User: Which surface does this minibinder cover on its target, a CARD domain-containing protein from Mytilus?

Target: MAETNKRIEKCLSFIKDNLTHVDSVVDKLIESDVIPMTERDSIVSKPLEREQIQSLLDVVTRKQKGDVFLAALVETKNEHVAVQIKSVKLSGEMETLGRSPTYSLTDRNVSIFITSH

Starting binder: QEITINLDNLDDILKQVDKLLSFLEKKYGPKLVKEIEKLYESLKEAIEEAKKNKDEKAIKRVKFLIHIIKEIIKEKIKELQ

A model of the two together, with the target as the first chain:
Amino acid sequence: MAETNKRIEKCLSFIKDNLTHVDSVVDKLIESDVIPMTERDSIVSKPLEREQIQSLLDVVTRKQKGDVFLAALVETKNEHVAVQIKSVKLSGEMETLGRSPTYSLTDRNVSIFITSH
Amino acid sequence: QEITINLDNLDDILKQVDKLLSFLEKKYGPKLVKEIEKLYESLKEAIEEAKKNKDEKAIKRVKFLIHIIKEIIKEKIKELQ
């Protein structure tokens, strides 16, 4: 859907910093006919993982296959990335600052308060 | 009640999350726990990867999953109130 493709385009840096199991993601996208075998070598030959991720994202966004990409993320231990993409708010009448809440990855603890009286 | 999950100790994370889920099931019933069950399984896998490889991305995934679970719990408790 067009909304998913726009969400992906709004969080490219997050995806490049957090996507894992890139070879598995590429394989899923080949199985789903998003990445043709003729493009596989150009993606996996990139020397940096970040470049491989950028290259596969270029294919996904060019072909407008964001929904297929989300399914691949869930199937490849990247559900945290899928959740982040789905949480991106698209503009319009929404007052989205484009700043997702940044969870501090330097936090040493996460506290959960369950307050019921 | 406050349940604290120490992110520096991978071995204890599952114990604290199990404790949290047991408490939530007793207090709010099994529906809330069921909604986060898949994320809990993903958390277990992420912890094993982080322990095995010391991979920075695997550690980040553990931390993200815990924060996601926290936010879902907060949202669903609000709905039950």

Advisor: It covers a helical patch around the target's Phe14, Asn18, Glu79 and His80, a loop bearing Tyr103 and Leu105, and a strand from Asn109 to Ile114. The binder's first strand pairs with that strand, while its third helix lies across all three regions. All structures and binding effects here are computed, and would need experiments to confirm them.

User: What happens with Lys57 to Gln, Phe64 to Ile and Ile68 to Phe in the binder?

Advisor: Predicted affinity is about the same, so the starting design remains the reference, the best so far. Gln57 loses a salt bridge to target Glu49 and hydrogen-bonds to the target backbone at Asp17 instead of Leu19. Ile64 gives up target Tyr103 and Leu105, while Phe68 trades target His80 for Gln84 and Ser87. The binder also shifts, and individual effects cannot be separated.

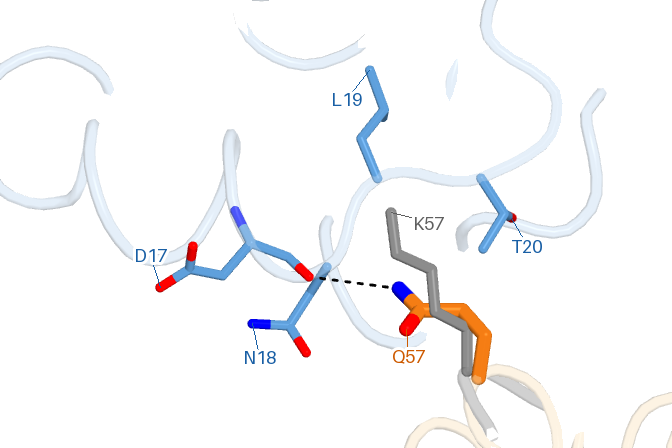
Lys57 to Gln near target Asp17 and Leu19, with the old binder overlaid on the new pose, the old side chain gray, the new orange and target residues blue. These views use one predicted model apiece and draw its polar contacts as dashes; a bond that most other predictions lack is treated as absent in the text.

User: How does Glu71 to Asp fare?

Advisor: It is predicted to bind more weakly. Glu71 only grazes target Tyr103, and the variant cannot be placed reliably, so the contacts do not explain the loss.

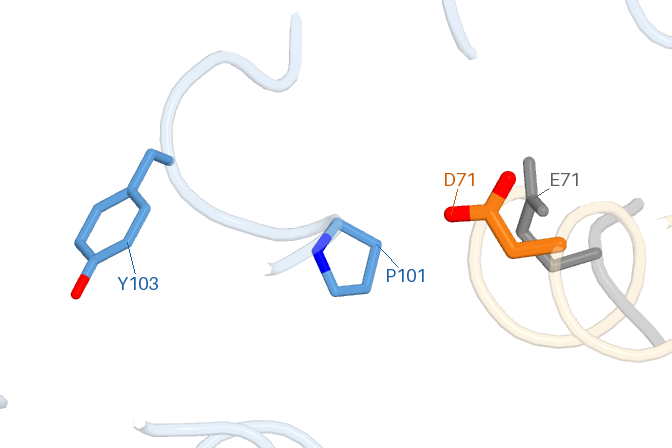
Glu71 to Asp beside target Pro101 and Tyr103.

User: What about Gln1 to Asn, Arg61 to Lys and Glu71 to Lys?

Advisor: This trial comes out behind in the prediction. In the reference, Gln1 pairs with target Ile114 through the backbone, and Arg61 forms a salt bridge with target Glu79, hydrogen-bonds to the Lys77 backbone and rests against His80. Disturbing that network may matter, but with three substitutions and an uncertain binding geometry, none can be singled out.

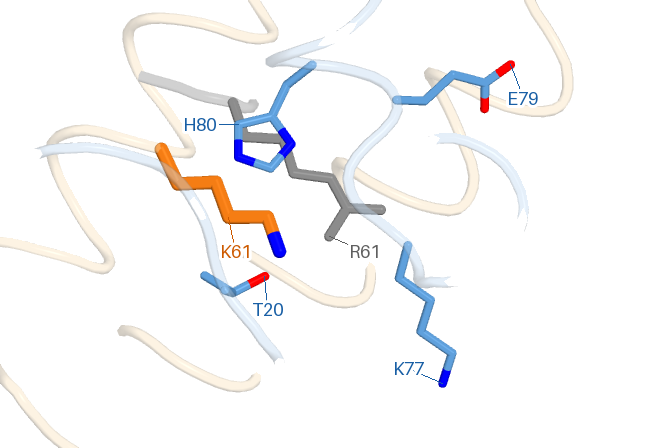
Arg61 to Lys with target Lys77, Glu79 and His80.

User: And Asn6 to Asp?

Advisor: Predicted binding hardly changes. Either side chain only brushes target Arg108 and Asn109, so the added charge apparently finds little use.

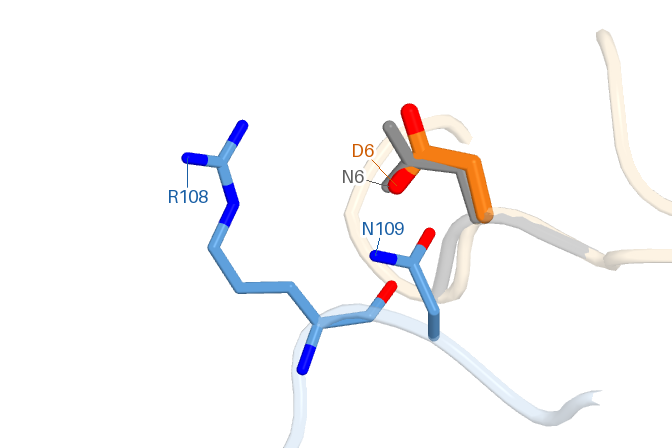
Asn6 to Asp beside target Arg108 and Asn109.

User: What does Arg61 to Lys do alone?

Advisor: Predicted affinity is lower. The variant has no dependable placement, but positive charge alone seems insufficient. Arginine's broad guanidinium group may engage target Glu79 and the Lys77 backbone together in a way that lysine's single amine cannot.

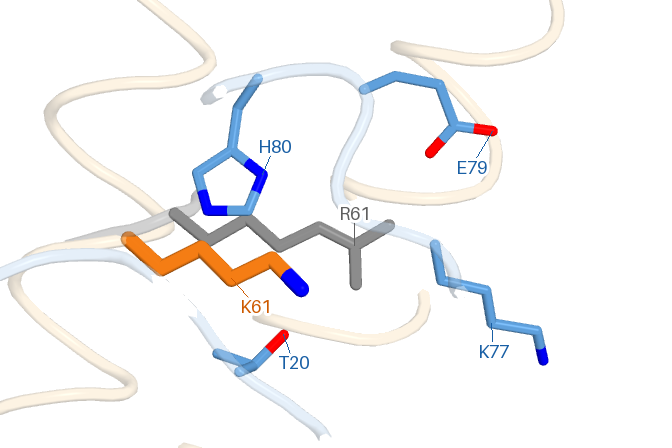
Arg61 to Lys near target Thr20, Lys77, Glu79 and His80.

User: And Arg61 to His?

Advisor: That is also a predicted loss, again with unresolved geometry. Histidine is shorter and mostly neutral, so both replacements suggest a need for arginine's combination of reach, charge and hydrogen bonding.

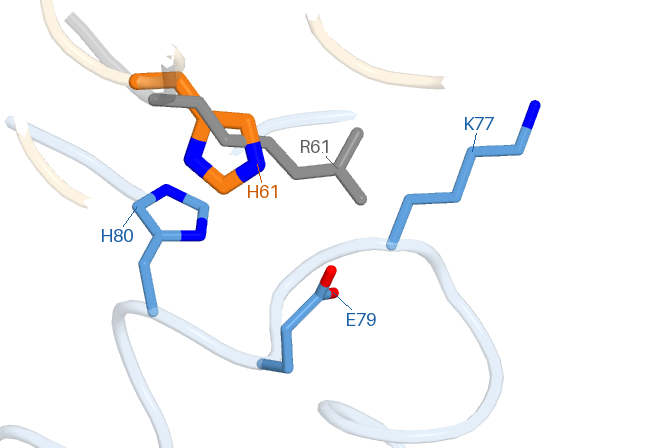
Arg61 to His, overlaid on the earlier design's pose, with target Lys77, Glu79 and His80.

User: What comes of Glu2 to Leu, Lys70 to Ala and Glu71 to Asp?

Advisor: The combination is predicted to bind more tightly, and all three enter the reference. Leu2 loses a hydrogen bond to target Ser111 but still lies against it and Phe113, a plausible partner for a nonpolar side chain. Ala70 keeps target Ile112 while releasing Val110 and the Ser111 backbone. Asp71 now hydrogen-bonds to target Tyr103, and binder Asn6 and His67 gain hydrogen bonds to the target backbone. Since Asp71 alone is unfavorable, its effect probably depends on its companions, or they outweigh its cost.

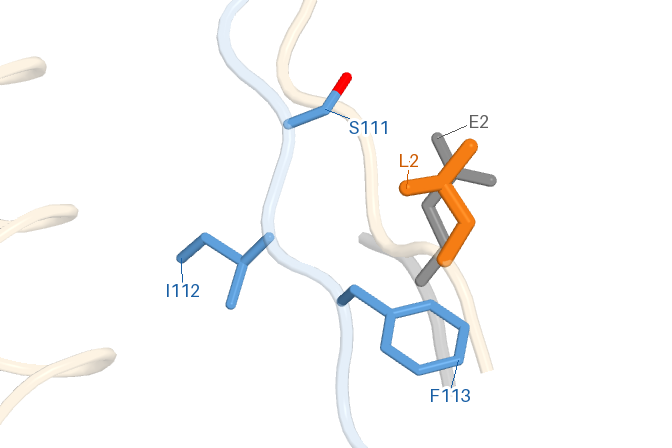
Glu2 to Leu beside target Ser111, Ile112 and Phe113.

User: How about Leu24 to Ile, Lys63 to Met and Ile73 to Val?

Advisor: The prediction is level with the reference, which stays. Met63 still touches target Leu105 but loses the hydrogen bond to its backbone. Ile24 and Val73 keep much the same contacts with the target strand, and gains elsewhere may offset the losses.

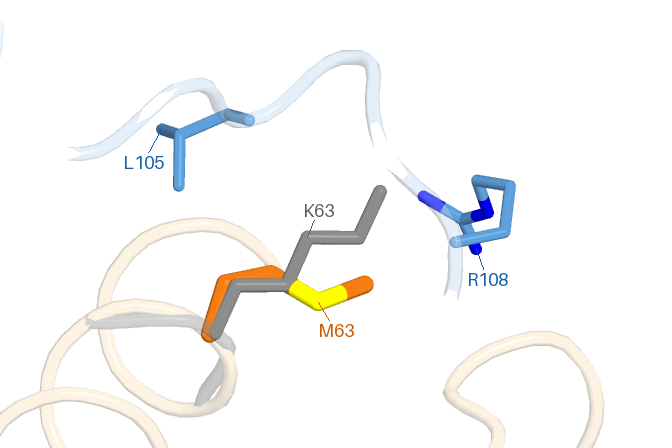
Lys63 to Met near target Leu105 and Arg108.

User: What of Asn6 to Ile, Phe64 to Glu and Glu75 to Ile?

Advisor: Predicted affinity is far lower. No trustworthy complex emerges, so only the old contacts offer clues. Phe64 sits among target Phe14, His80, Tyr103 and Leu105, where burying a carboxylate could be costly. Ile6 also lacks the amide of Asn6, which hydrogen-bonds to target Arg108 and Asn109, while Glu75 has little contact to lose. Position 64 is a plausible cause, but is not isolated.

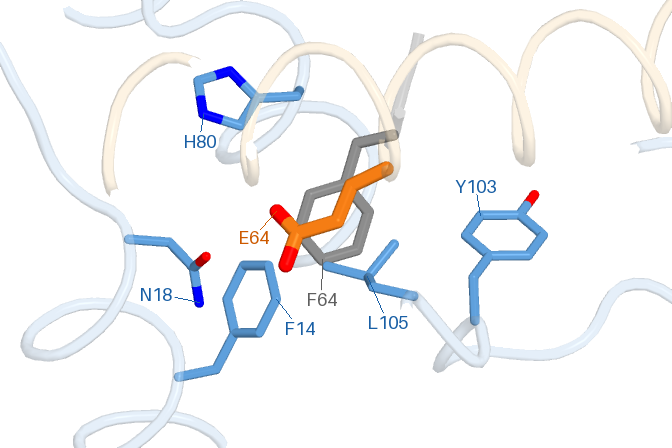
Phe64 to Glu, overlaid on the earlier design's pose, among target Phe14, His80, Tyr103 and Leu105.

User: And Lys27 to Asn, Lys74 to Glu and Ile77 to Phe?

Advisor: They come out behind in the prediction. Asn27 loses contact with target Ile114, as does binder Phe23, although Phe77 still touches it. Glu74 hydrogen-bonds to the target backbone at Phe113 instead of Ser111. Poorer packing around target Ile114 may contribute.

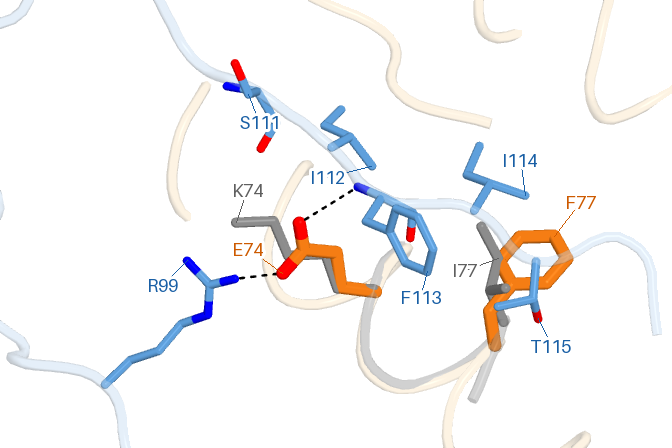
Lys74 to Glu and Ile77 to Phe along target Ser111 to Thr115.

User: What happens with Glu45 to Asp, Lys60 to Arg and Lys76 to Ala?

Advisor: This is a predicted gain, and all three are carried into the reference. Arg60 stays against target Leu105 and adds a hydrogen bond to Asn18. Asp45 preserves the salt bridge with target Lys77, and position 76 has no lasting target contact either way. The new hydrogen bond is a likely contributor, though this trial cannot establish that.

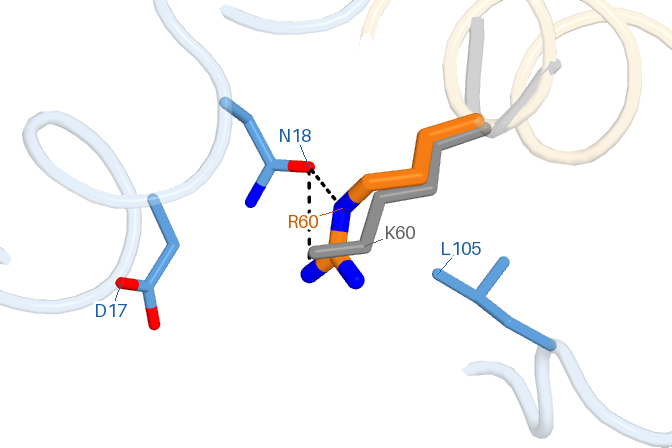
Lys60 to Arg with target Asp17, Asn18 and Leu105.

User: How does Asp71 to Trp do?

Advisor: It is predicted to bind more weakly. Tryptophan lies along the target loop from Gly98 to Pro101 but gives up the hydrogen bond and packing with Tyr103. The new contacts apparently fail to replace that specific interaction.

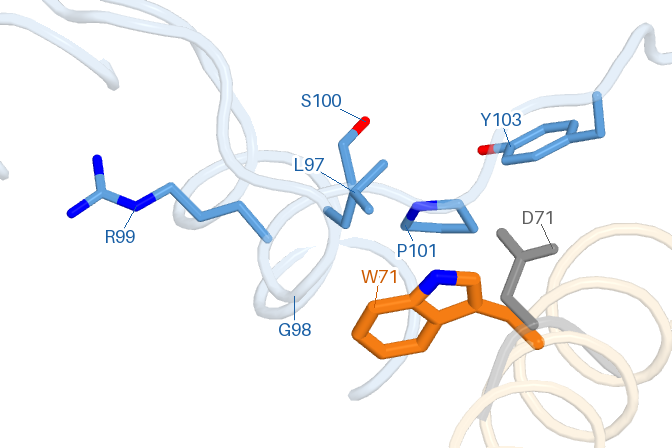
Asp71 to Trp near target Leu97 to Pro101 and Tyr103.

User: What does Asn6 to Asp do in this reference?

Advisor: Predicted affinity is essentially unchanged, and Asn6 stays. Aspartate loses the hydrogen bonds to target Asn109 and the Arg108 backbone, suggesting that they add little net benefit.

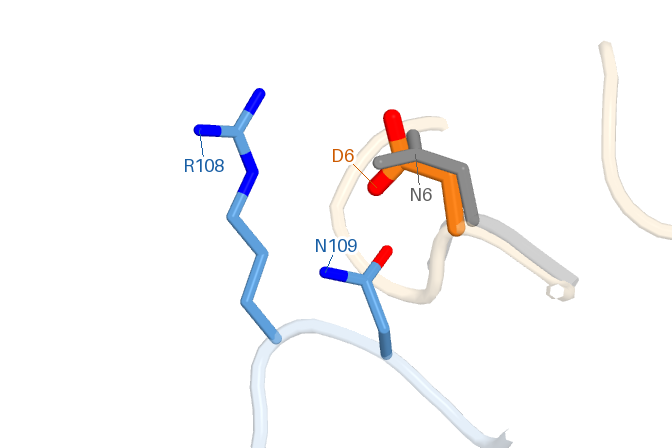
Asn6 to Asp with target Arg108 and Asn109.

User: And Phe64 to Ile alone?

Advisor: It brings a large predicted gain and becomes the reference. Ile64 keeps target Phe14, His80 and Leu105, exchanging Tyr103 for Asn18, while binder Leu65 moves from target Glu79 to His80. A smaller, branched hydrophobic side chain may seat the helix better. Earlier, alongside Gln57 and Phe68, the same substitution gives no net gain, so those partners may mask it, or it may need the substitutions adopted since.

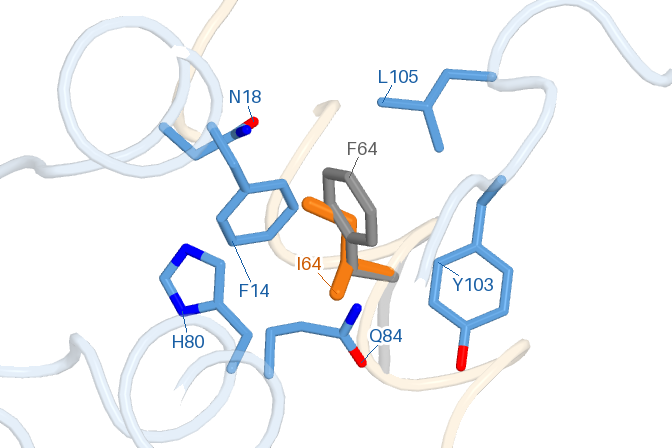
Phe64 to Ile among target Phe14, Asn18, His80, Tyr103 and Leu105.

User: What about Leu39 to Ile, Ile68 to Gln and Ile73 to Met?

Advisor: The result is a predicted loss. Ile39 gains packing against target Val83 and Gln68 adds a hydrogen bond to the target His80 backbone, but Met73 scarcely reaches target Ile112, and binder Lys74 loses its contact there. Looser strand packing, or the cost of partly burying a polar amide, could outweigh the additions.

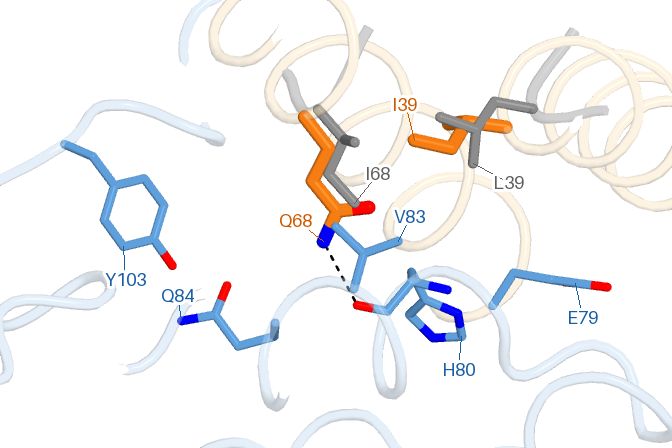
Ile68 to Gln and Leu39 to Ile near target His80 and Val83.

User: And Thr4 to Val?

Advisor: Predicted binding is about equal, so Thr4 stays. The similarly shaped valine keeps contact with target Asn109 but cannot hydrogen-bond to Ser111. That bond seems dispensable, or is offset by new packing elsewhere.

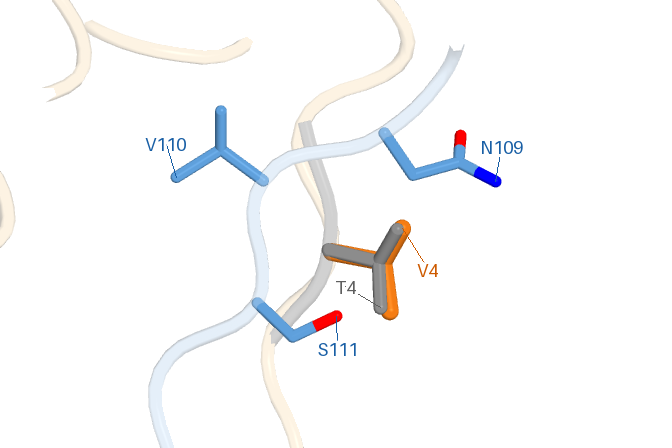
Thr4 to Val beside target Asn109, Val110 and Ser111.

User: Which design is best overall?

Advisor: The one carrying Glu2 to Leu, Glu45 to Asp, Lys60 to Arg, Phe64 to Ile, Lys70 to Ala, Glu71 to Asp and Lys76 to Ala. It is predicted to bind far more tightly than the start, with a confidently modelled interface.

Its sequence: QLITINLDNLDDILKQVDKLLSFLEKKYGPKLVKEIEKLYESLKDAIEEAKKNKDEKAIRRVKILIHIIADIIKEAIKELQ

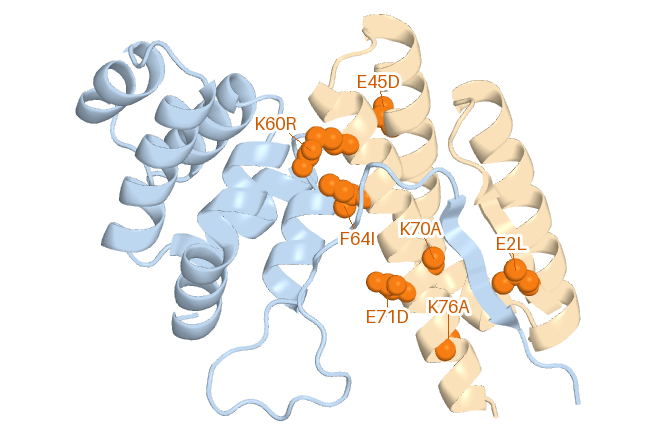
The final complex, with the target pale blue, the binder pale orange and side chains that differ from the start as orange spheres.

User: What does this target want from a binder?

Advisor: The predictions favor a strand that pairs backbone to backbone with target Arg108 to Ile114, with binder Phe23, Ile73 and Ile77 covering target Ile112 and Ile114. Within that binder strand, Val at 4 and Asp at 6 are tolerated.

On the third helix, the clearest preferences are Arg61, facing target Lys77 and Glu79, and a compact hydrophobic Ile64 against target Phe14, His80 and Leu105. Asp71 toward target Tyr103 is favored in the company of Leu2 and Ala70, though not alone. Arg60 toward target Asn18 and Asp45 toward target Lys77 have support only as part of a group.

The predictions argue against Lys or His at 61 and Trp at 71. More tentatively, since the evidence comes from combined substitutions, they discourage a negative charge at 64, a polar residue at 68 and looser packing around the target strand.